A nanobody against MinC from Buchnera aphidicola

The target was MinC from Buchnera aphidicola, a septum site-determining protein that helps bacteria position cell division. The site was a surface built mostly of beta strands, bordered by loops and a little helix.

Target sequence, possibly a single domain: MKDFEKKISQNYFLKTLILDYPIRSGQQIYSNNSDLVINNHVNYGAELISDGNVHIYGKVRGKVLAGVKGDKNSQIFCSNFNPELIAISGKYMLTDQIPKKFLGKSVNVTLRDDTLCIKLLK

Starting nanobody, 118 residues: QVQLVESGGGLVQPGGSLRLSCVDSRSISNLNLANWYRQAPGKERELVAALTRGWPPAYADSVKGRFTISRDNAKNTVYLQMRDLKPEDTAVYYCNLSELKGISDGPWGQGTQVTVSS

A model of the two together, with the target as the first chain:
């Protein structure tokens, strides 16, 4: 029973959750078994949490957690990167651990060999 | 209305210790995320510690090794144990707790003042 329900859940991925309004300080957004797209800014103290990928087309100043159920292939995409925390599948960086060359830039964050990798987007 | 109450702040000398507590009146039987932030005068609020259920705690480098975030599910309480306090730790400390339940809106509490001064 439990293994059967788990298999059904793993085979069912929901339509991307897309939000077009600014995410306010203190708000928490969880996209259950789906990707998350924010077409606006994300204020400090806000949390974006997804079982899949997270895309932010705006300035991110909050926390971004992708692949929170253990999907190491989940990625983060951000057009103006100034986060409090980024995480993929339990591996994280806080603001003071992020190289300054990436702050304010368009970036892609991936997890490679259990290490977060940040790359500039062109 | 959500009621989030921070406590345990105070005046302490450099090198001292404090333990902050955070209680949320919402149902926290499914508490998955706990955060501690701080805001010093004239500065933006910054994340100092985070605890996601099932993952190791995360800390800002400025507090790593000195601060410990933990939770007691039986008491619906999250703690920030602060040791070896420094003047730069002076700030109002805020907690933020959440369950993984779609879209939720949790206003900030009033915080608890920590002052580190000789």
């Amino acid at each position: 029973m439990k293994d059967f329900e788990k298999k059904i859940s793993q085979n069912y991925f929901l339509k991307t959750l897309i939000l077009d309004y600014p995410i306010r300080s203190g708000q928490q957004i969880y996209s259950n078994n789906s990707d998350l797209v924010i077409n606006n800014h994300v204020n400090y103290g806000a949390e974006l949490i997804s079982d899949g990928n997270v895309h932010i087309y705006g300035k991110v100043r909050g926390k971004v957690l992708a692949g929170v159920k253990g999907d190491k292939n989940s990625q983060i995409f951000c057009s103006n990167f100034n986060p409090e925390l980024i995480a993929i599948s339990g591996k994280y960086m806080l603001t003071d651990q992020i190289p300054k060359k990436f702050l304010g830039k368009s970036v892609n964050v991936t997890l490679r060999d259990d290490t977060l990798c940040i790359k500039l987007l062109k | 209305q959500v009621q989030l109450v921070e406590s345990g702040g105070g005046l302490v000398q450099p090198g001292g210790s404090l333990r902050l507590s955070c209680v949320d009146s919402r149902s926290i039987s499914n508490l998955n995320l706990a955060n501690w932030y701080r805001q010093a005068p004239g500065k933006e609020r910054e994340l100092v510690a985070a605890l996601t259920r099932g993952w190791p705690p995360a800390y800002a480098d400025s507090v790593k090794g000195r601060f410990t975030i933990s939770r007691d599910n039986a008491k619906n309480t999250v703690y920030l144990q602060m040791r070896d306090l420094k003047p730069e730790d002076t700030a109002v400390y805020y907690c933020n707790l959440s369950e993984l339940k779609g879209i939720s809106d949790g206003p900030w509490g009033q915080g608890t003042q920590v002052t580190v001064s000789s």

Residues are numbered sequentially along each chain, without an antibody numbering scheme. Every mutation was in the binder, in or beside its variable loops, CDR1 to CDR3. Each variant was built on the best design so far, called the current lead, and compared with it. All structures and binding changes were computed predictions, and none was measured.

Relative to the starting design, P56V in CDR2 with L97N in CDR3 made the predicted interaction much weaker. The binder's P56 had only grazed the target's Y92, and its L97 the target's Q28. The variant could not be placed reliably on the target. Such faint contacts hardly explain the loss, so either residue may have supported its loop's shape. The starting design remained the current lead.

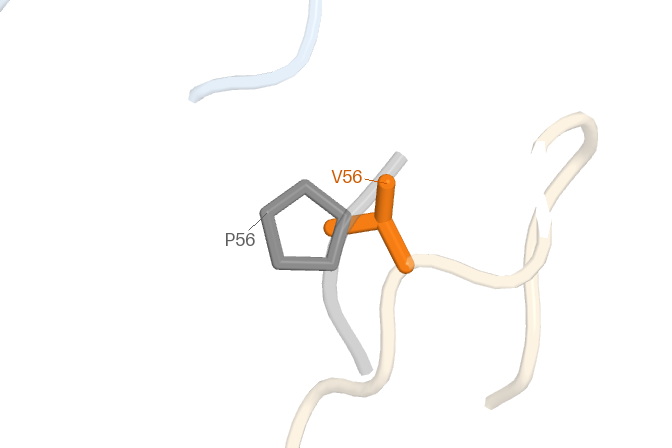
P56V laid onto the earlier design's pose, with the old side chain gray and the new one orange; target residues, blue in these close-ups, are too distant to appear here. In every panel, a dashed line is a polar contact in that particular model; the text counts only contacts that most of the models share.

Carrying T52L in CDR2, the binder was predicted to attach more firmly. Threonine had brushed the target's L65, while leucine brushed both L65 and V68. The contacts stayed light, but a longer, nonpolar side chain plausibly suited these greasy neighbors better. T52L was carried forward.

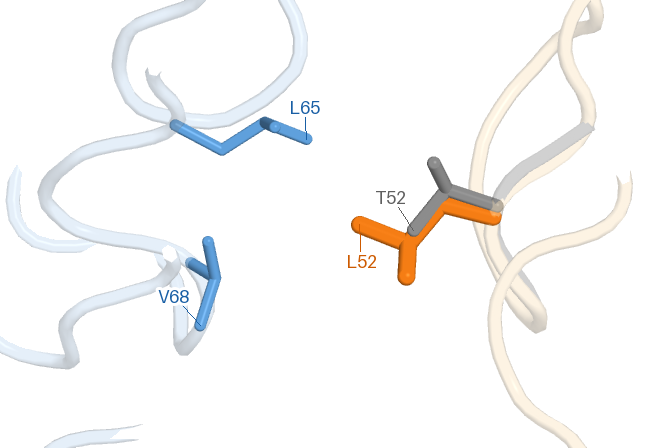
T52L with the target's L65 and V68.

The binder with L33E in CDR1 and D105H in CDR3 was expected to bind far less avidly than the current lead. Its L33 had lain at the edge of the target's E47, I49 and K63, and its D105 had formed a salt bridge with the target's R24. No dependable pose emerged for the variant. A carboxylate near the target's E47 and I49 could be costly, but the two mutations could not be judged separately. Both were dropped.

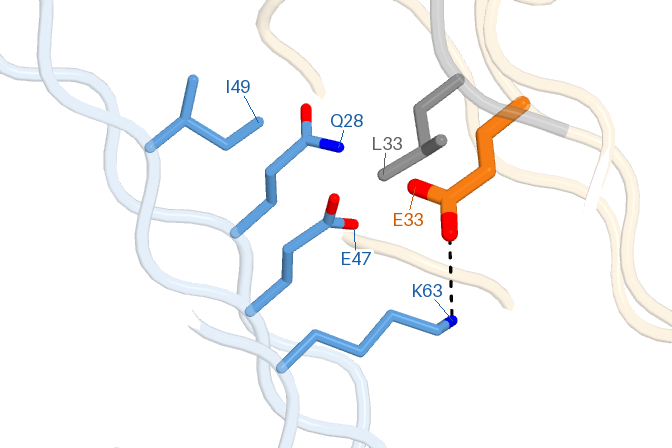
L33E with the target's Q28, E47, I49 and K63.

The next variant paired A58V in CDR2 with E99T in CDR3, and predicted affinity fell sharply. The binder's A58 had rested against the target's Y92, while its E99 scarcely reached the target's Q28. Again the model found no convincing arrangement. Both new residues branch close to the backbone, which may have disturbed a loop, but the contacts offered no explanation. Neither was kept.

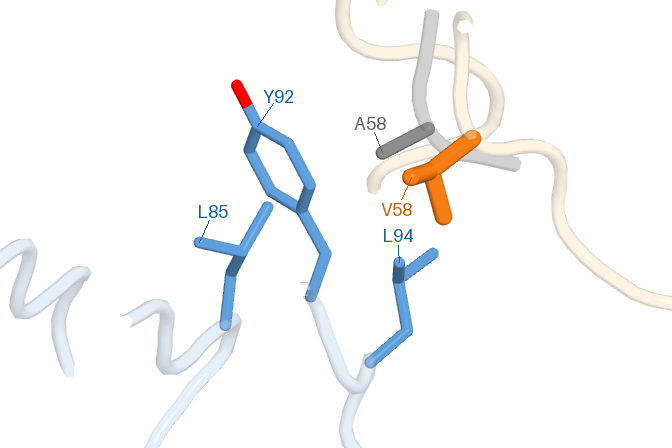
A58V with the target's L85, Y92 and L94.

D105P, placed alone in the current lead, appeared strongly unfavorable to predicted binding. It removed the aspartate that paired with the target's R24 and left the pose uncertain. Backbone geometry may have mattered more than charge. The binder's neighboring S104 and G106 made backbone hydrogen bonds with the target's Q28 and G26, and proline's rigid ring fits poorly within such strand-like pairing. The mutation was discarded.

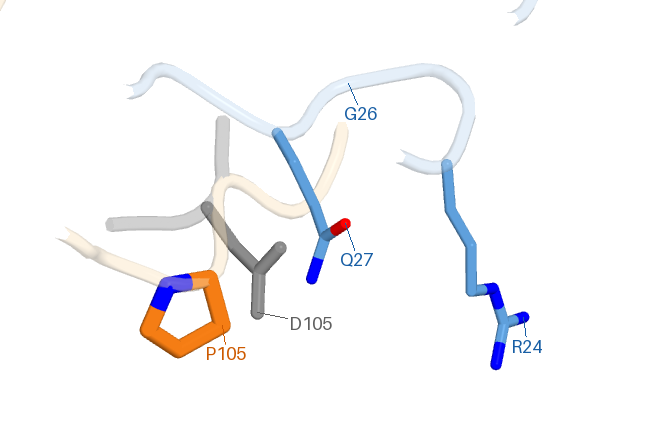
D105P with the target's R24, G26 and Q27.

Checked in silico, G106S in CDR3 looked like an upgrade. Glycine and serine made the same backbone hydrogen bond with the target's G26, so no new contact accounted for the gain. Serine is less flexible and may have helped hold the segment in its bound shape. G106S joined the current lead.

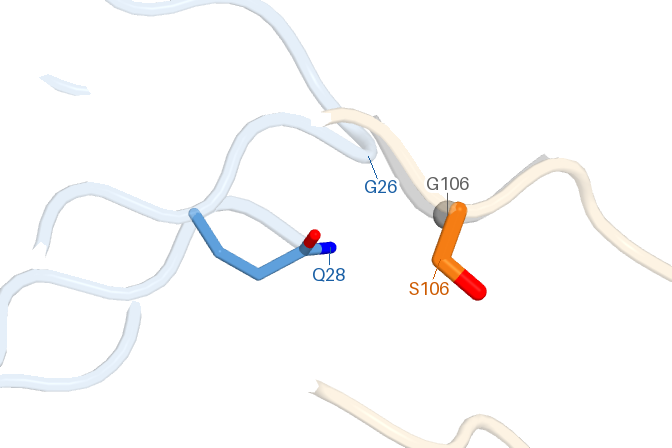
G106S with the target's G26 and Q28.

Relative to the current lead, N35I in CDR1 weakened the predicted interaction. Asparagine had hydrogen-bonded to the target's E47 and leaned against its K63, whereas isoleucine kept only the K63 contact. A purely nonpolar side chain probably suited these charged neighbors poorly. Asparagine stayed.

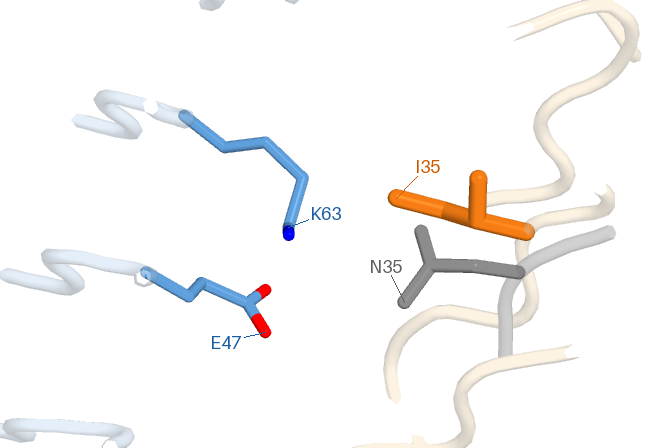
N35I with the target's E47 and K63.

Carrying L33F and D105Y, the binder was predicted to hold the target more firmly. In the current lead, L33 had rested on the target's L65, and phenylalanine extended that contact to E47 and K63. The binder's D105 had by then only skimmed the target's R24 and G26 to Q28, whereas tyrosine lay against G26 and Q27. Elsewhere, the binder's S62 gained a backbone hydrogen bond to the target's D96, and its N96 and S98 gained hydrogen bonds to the target's Q28. Broad rings may have covered the surface better, though neither could be credited alone. Both were carried forward.

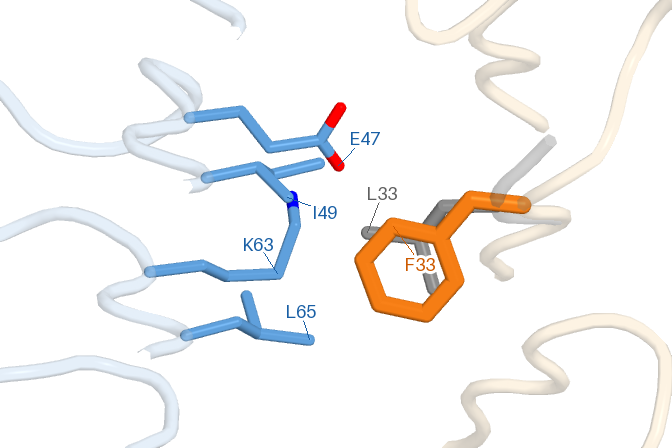
L33F with the target's E47, I49, K63 and L65.

The binder with W55Y in CDR2 and N96T in CDR3 was expected to bind about as avidly as the current lead. Tyrosine kept tryptophan's contact with the target's S89 and G90 and added hydrogen bonds to the backbone of V68 and G70. Threonine gave up asparagine's bond to the target's Q28 and only brushed E47 and K63. The recently gained bonds from the binder's S62 and S98 also disappeared. Gains and losses may have cancelled, and the current lead stood.

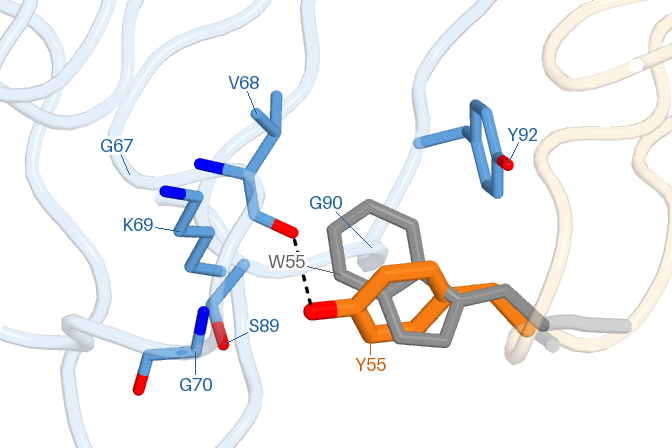
W55Y with the target's V68, G70, S89 and G90.

A further variant combined W55F with Y105D, and predicted affinity decreased. Phenylalanine lay against the target's V68 as well as S89 and G90. Aspartate restored the salt bridge with the target's R24 but lost tyrosine's contact with G26 and Q27. The binder's S98 settled against the target's Q28, while its S62 lost the bond to the target's D96. Whichever mutation was responsible, regaining the salt bridge was not enough, and both were dropped.

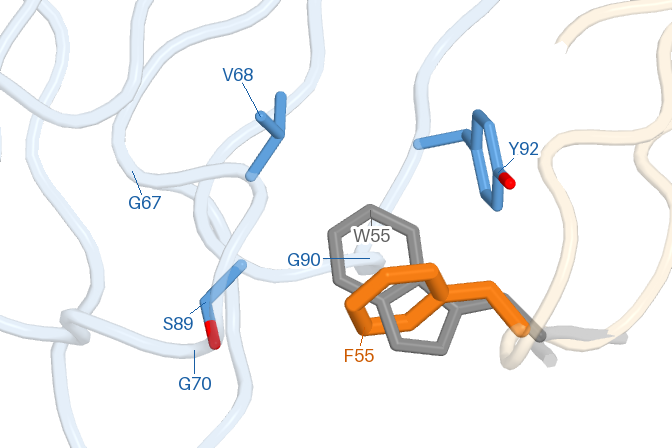
W55F with the target's V68, S89, G90 and Y92.

A58M and Y59M, placed together in CDR2, appeared favorable to predicted binding. At position 58, alanine had contacted the target's Y92, and methionine reached L85 as well. At position 59, the backbone hydrogen bond to the target's Q97 persisted and another formed with Y92. The binder's W55 also gained contact with the target's L65 and A87. A flexible, nonpolar side chain at 58 may have filled space and helped the loop settle, but the mutations were not separated. Both entered the current lead.

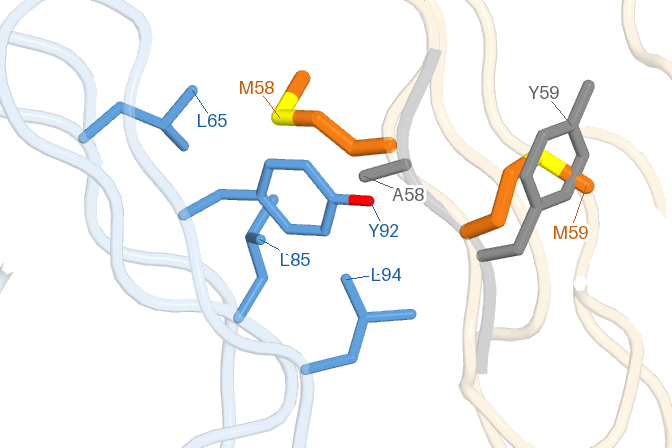
A58M and Y59M with the target's L65, L85, Y92 and L94.

Checked in silico, P57R in CDR2 looked like a wash. Proline and arginine each made only glancing contact with the target's Y92. That such different residues performed alike suggested that the target asked little of this side chain. Proline was retained.

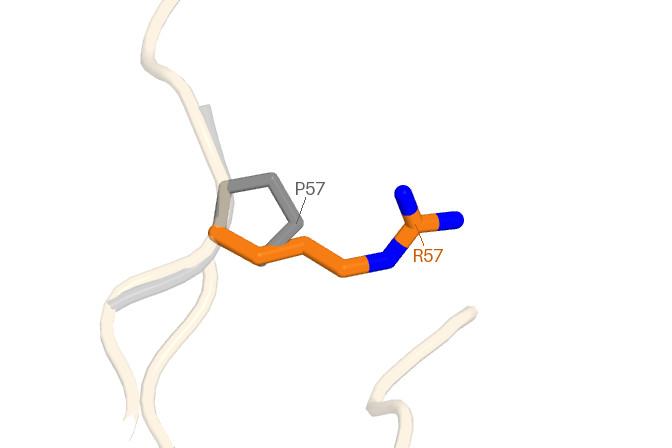
P57R, with no target residue near enough to be drawn.

Relative to the current lead, N35D made the predicted interaction neither stronger nor weaker. Asparagine at this stage simply rested against the target's K63. Aspartate kept that contact and added a salt bridge to K63, but it also brought negative charge close to the target's E47. Attraction and repulsion probably offset each other, and the mutation was not adopted.

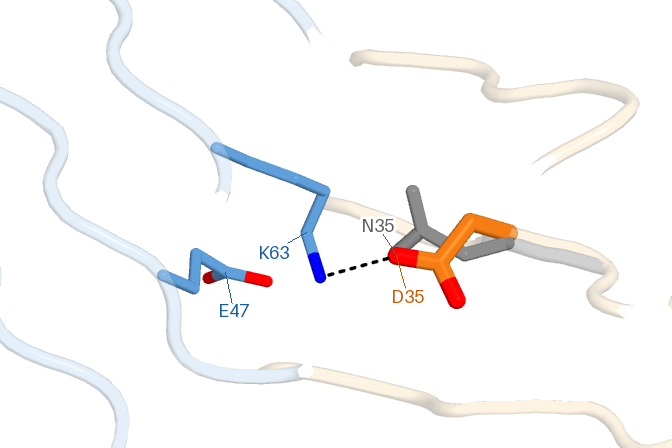
N35D with the target's E47 and K63.

Carrying F33L and W55F, the binder was predicted to attach less firmly. At position 33, leucine kept the target's I49 and L65 but lost E47 and K63. At position 55, tryptophan had spanned the target's L65, V68, A87, S89 and G90 and hydrogen-bonded to the V68 backbone. Phenylalanine, which is smaller and has no side-chain donor, kept only S89 and G90. In the framework, the binder's L47 and W108 lost contact with the target's E84 and G45, respectively. Shrinking both side chains probably left too much surface uncovered, and the current lead was unchanged.

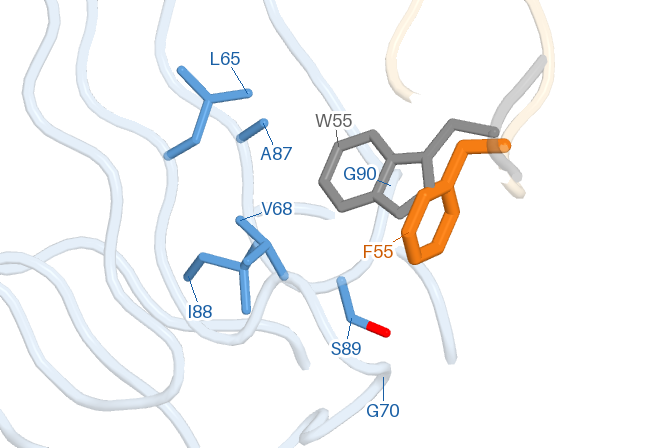
W55F with the target's L65, V68, A87, S89 and G90.

The binder with Y105W was expected to bind about as avidly as the current lead. Both rings lay against the target's G26 and Q27. Tyrosine apparently already covered the available surface, leaving nothing for the larger ring to add, so it stayed.

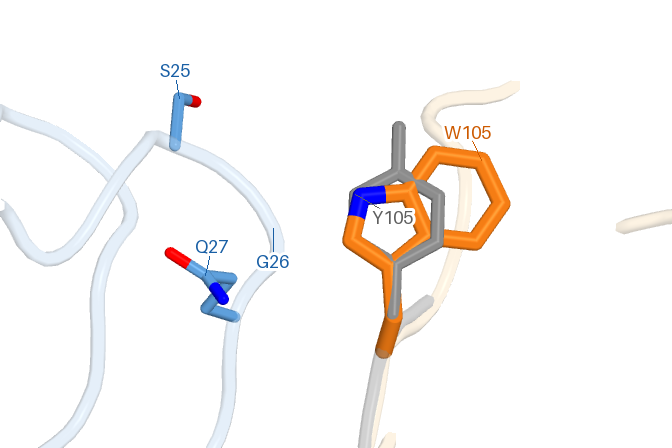
Y105W with the target's S25, G26 and Q27.

Another variant combined N35E with I103S in CDR3, and predicted affinity decreased. Like aspartate, glutamate formed a salt bridge with the target's K63 while sitting near the like-charged E47. Isoleucine had nestled against the target's L19 and I29, whereas serine only skimmed Q28 and I29. The binder's Y37 and W108 also lost contact with the target's G45. Since N35D had been neutral, the lost hydrophobic contact was the likelier cause, although glutamate's extra length could have contributed. Neither mutation was kept.

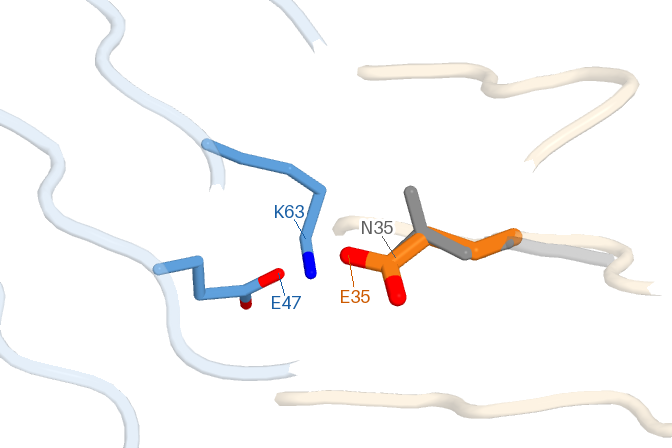
N35E with the target's E47 and K63.

K101R in CDR3 appeared inconsequential for predicted binding. Lysine and arginine both just reached the target's Y30. Exchanging one long, positive side chain for another at the fringe of the interface changed little, and lysine remained.

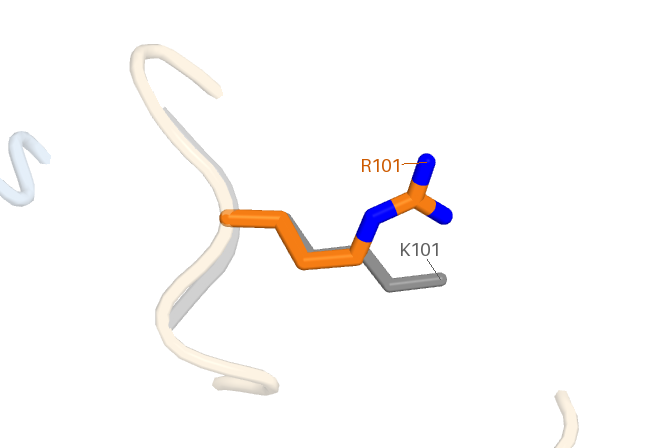
K101R, with no target residue near enough to be drawn.

Checked in silico, G102V in CDR3 looked like a downgrade. The backbone hydrogen bond with the target's Y30 survived, but the binder's adjacent I103 lost contact with the target's L19. Glycine may have allowed a backbone shape that valine resisted, shifting its neighbor. The mutation was dropped.

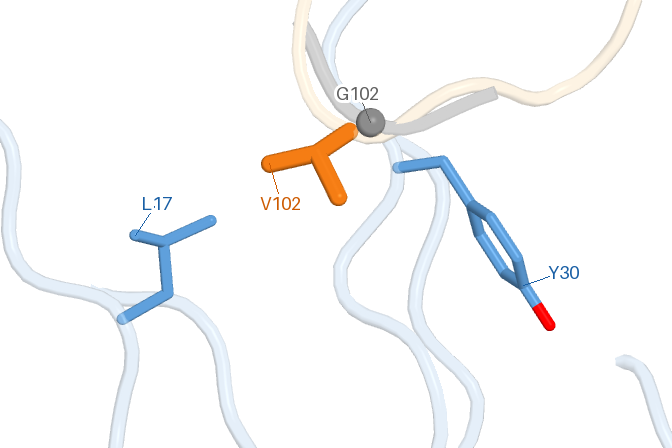
G102V with the target's L17 and Y30.

Relative to the current lead, P57F with M58S made the predicted interaction much weaker. Proline had grazed the target's Y92, while phenylalanine found no consistent partner. At position 58, serine kept the target's Y92 but lost L85. The binder's M59 and N96 also lost their hydrogen bonds to the target's Y92 and Q28, respectively, and its Y37 lost contact with the target's G45. The earlier tolerance of arginine at 57 pointed toward M58S, though phenylalanine could also have unsettled the loop. Both were rejected.

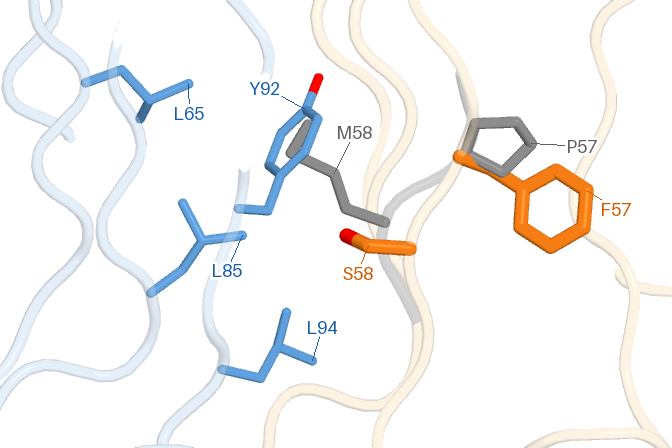
M58S and P57F with the target's L65, L85, Y92 and L94.

The best design overall carried L33F, T52L, A58M, Y59M, D105Y and G106S. It was predicted to bind far better than the starting nanobody, with a confidently modelled interface.

Final sequence: QVQLVESGGGLVQPGGSLRLSCVDSRSISNLNFANWYRQAPGKERELVAALLRGWPPMMADSVKGRFTISRDNAKNTVYLQMRDLKPEDTAVYYCNLSELKGISYSPWGQGTQVTVSS

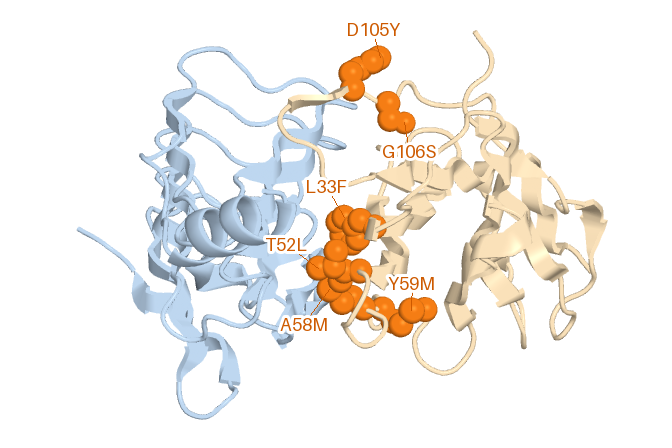
The whole final complex, with the target pale blue, the binder pale orange and the side chains that differ from the start as orange spheres.

The predictions favored a binder that paired its CDR3 backbone with the target's G26, Q28 and Y30. Along that stretch they preferred glycine at binder position 102 and serine at 106, with hydrophobic I103 against the target's L19 and I29, and either tyrosine or tryptophan at 105.

They also favored broad, largely nonpolar coverage of the neighboring surface. The binder's F33 lay over the target's I49, K63 and L65, its L52 met V68, its W55 stretched from L65 to G90, and its M58 reached L85 and Y92. Of these, only L52 was tested alone, and tyrosine remained a plausible alternative at 55. Binder position 35, beside the target's E47 and K63, suited a small polar residue, either asparagine or aspartate. The binder's Y37, L47, D61, L100, S104 and W108 also carried contacts but were never varied, while positions 57 and 101 each tolerated arginine.

The predictions argued against proline at binder position 105, valine at 102 and isoleucine at 35. Less directly, because the mutations came in pairs, they argued against smaller side chains at 33, 58 and 103 and against phenylalanine at 55. No variant that added a salt bridge improved predicted binding, so the computed preference was for close surface fit and undisturbed backbone pairing over added charge.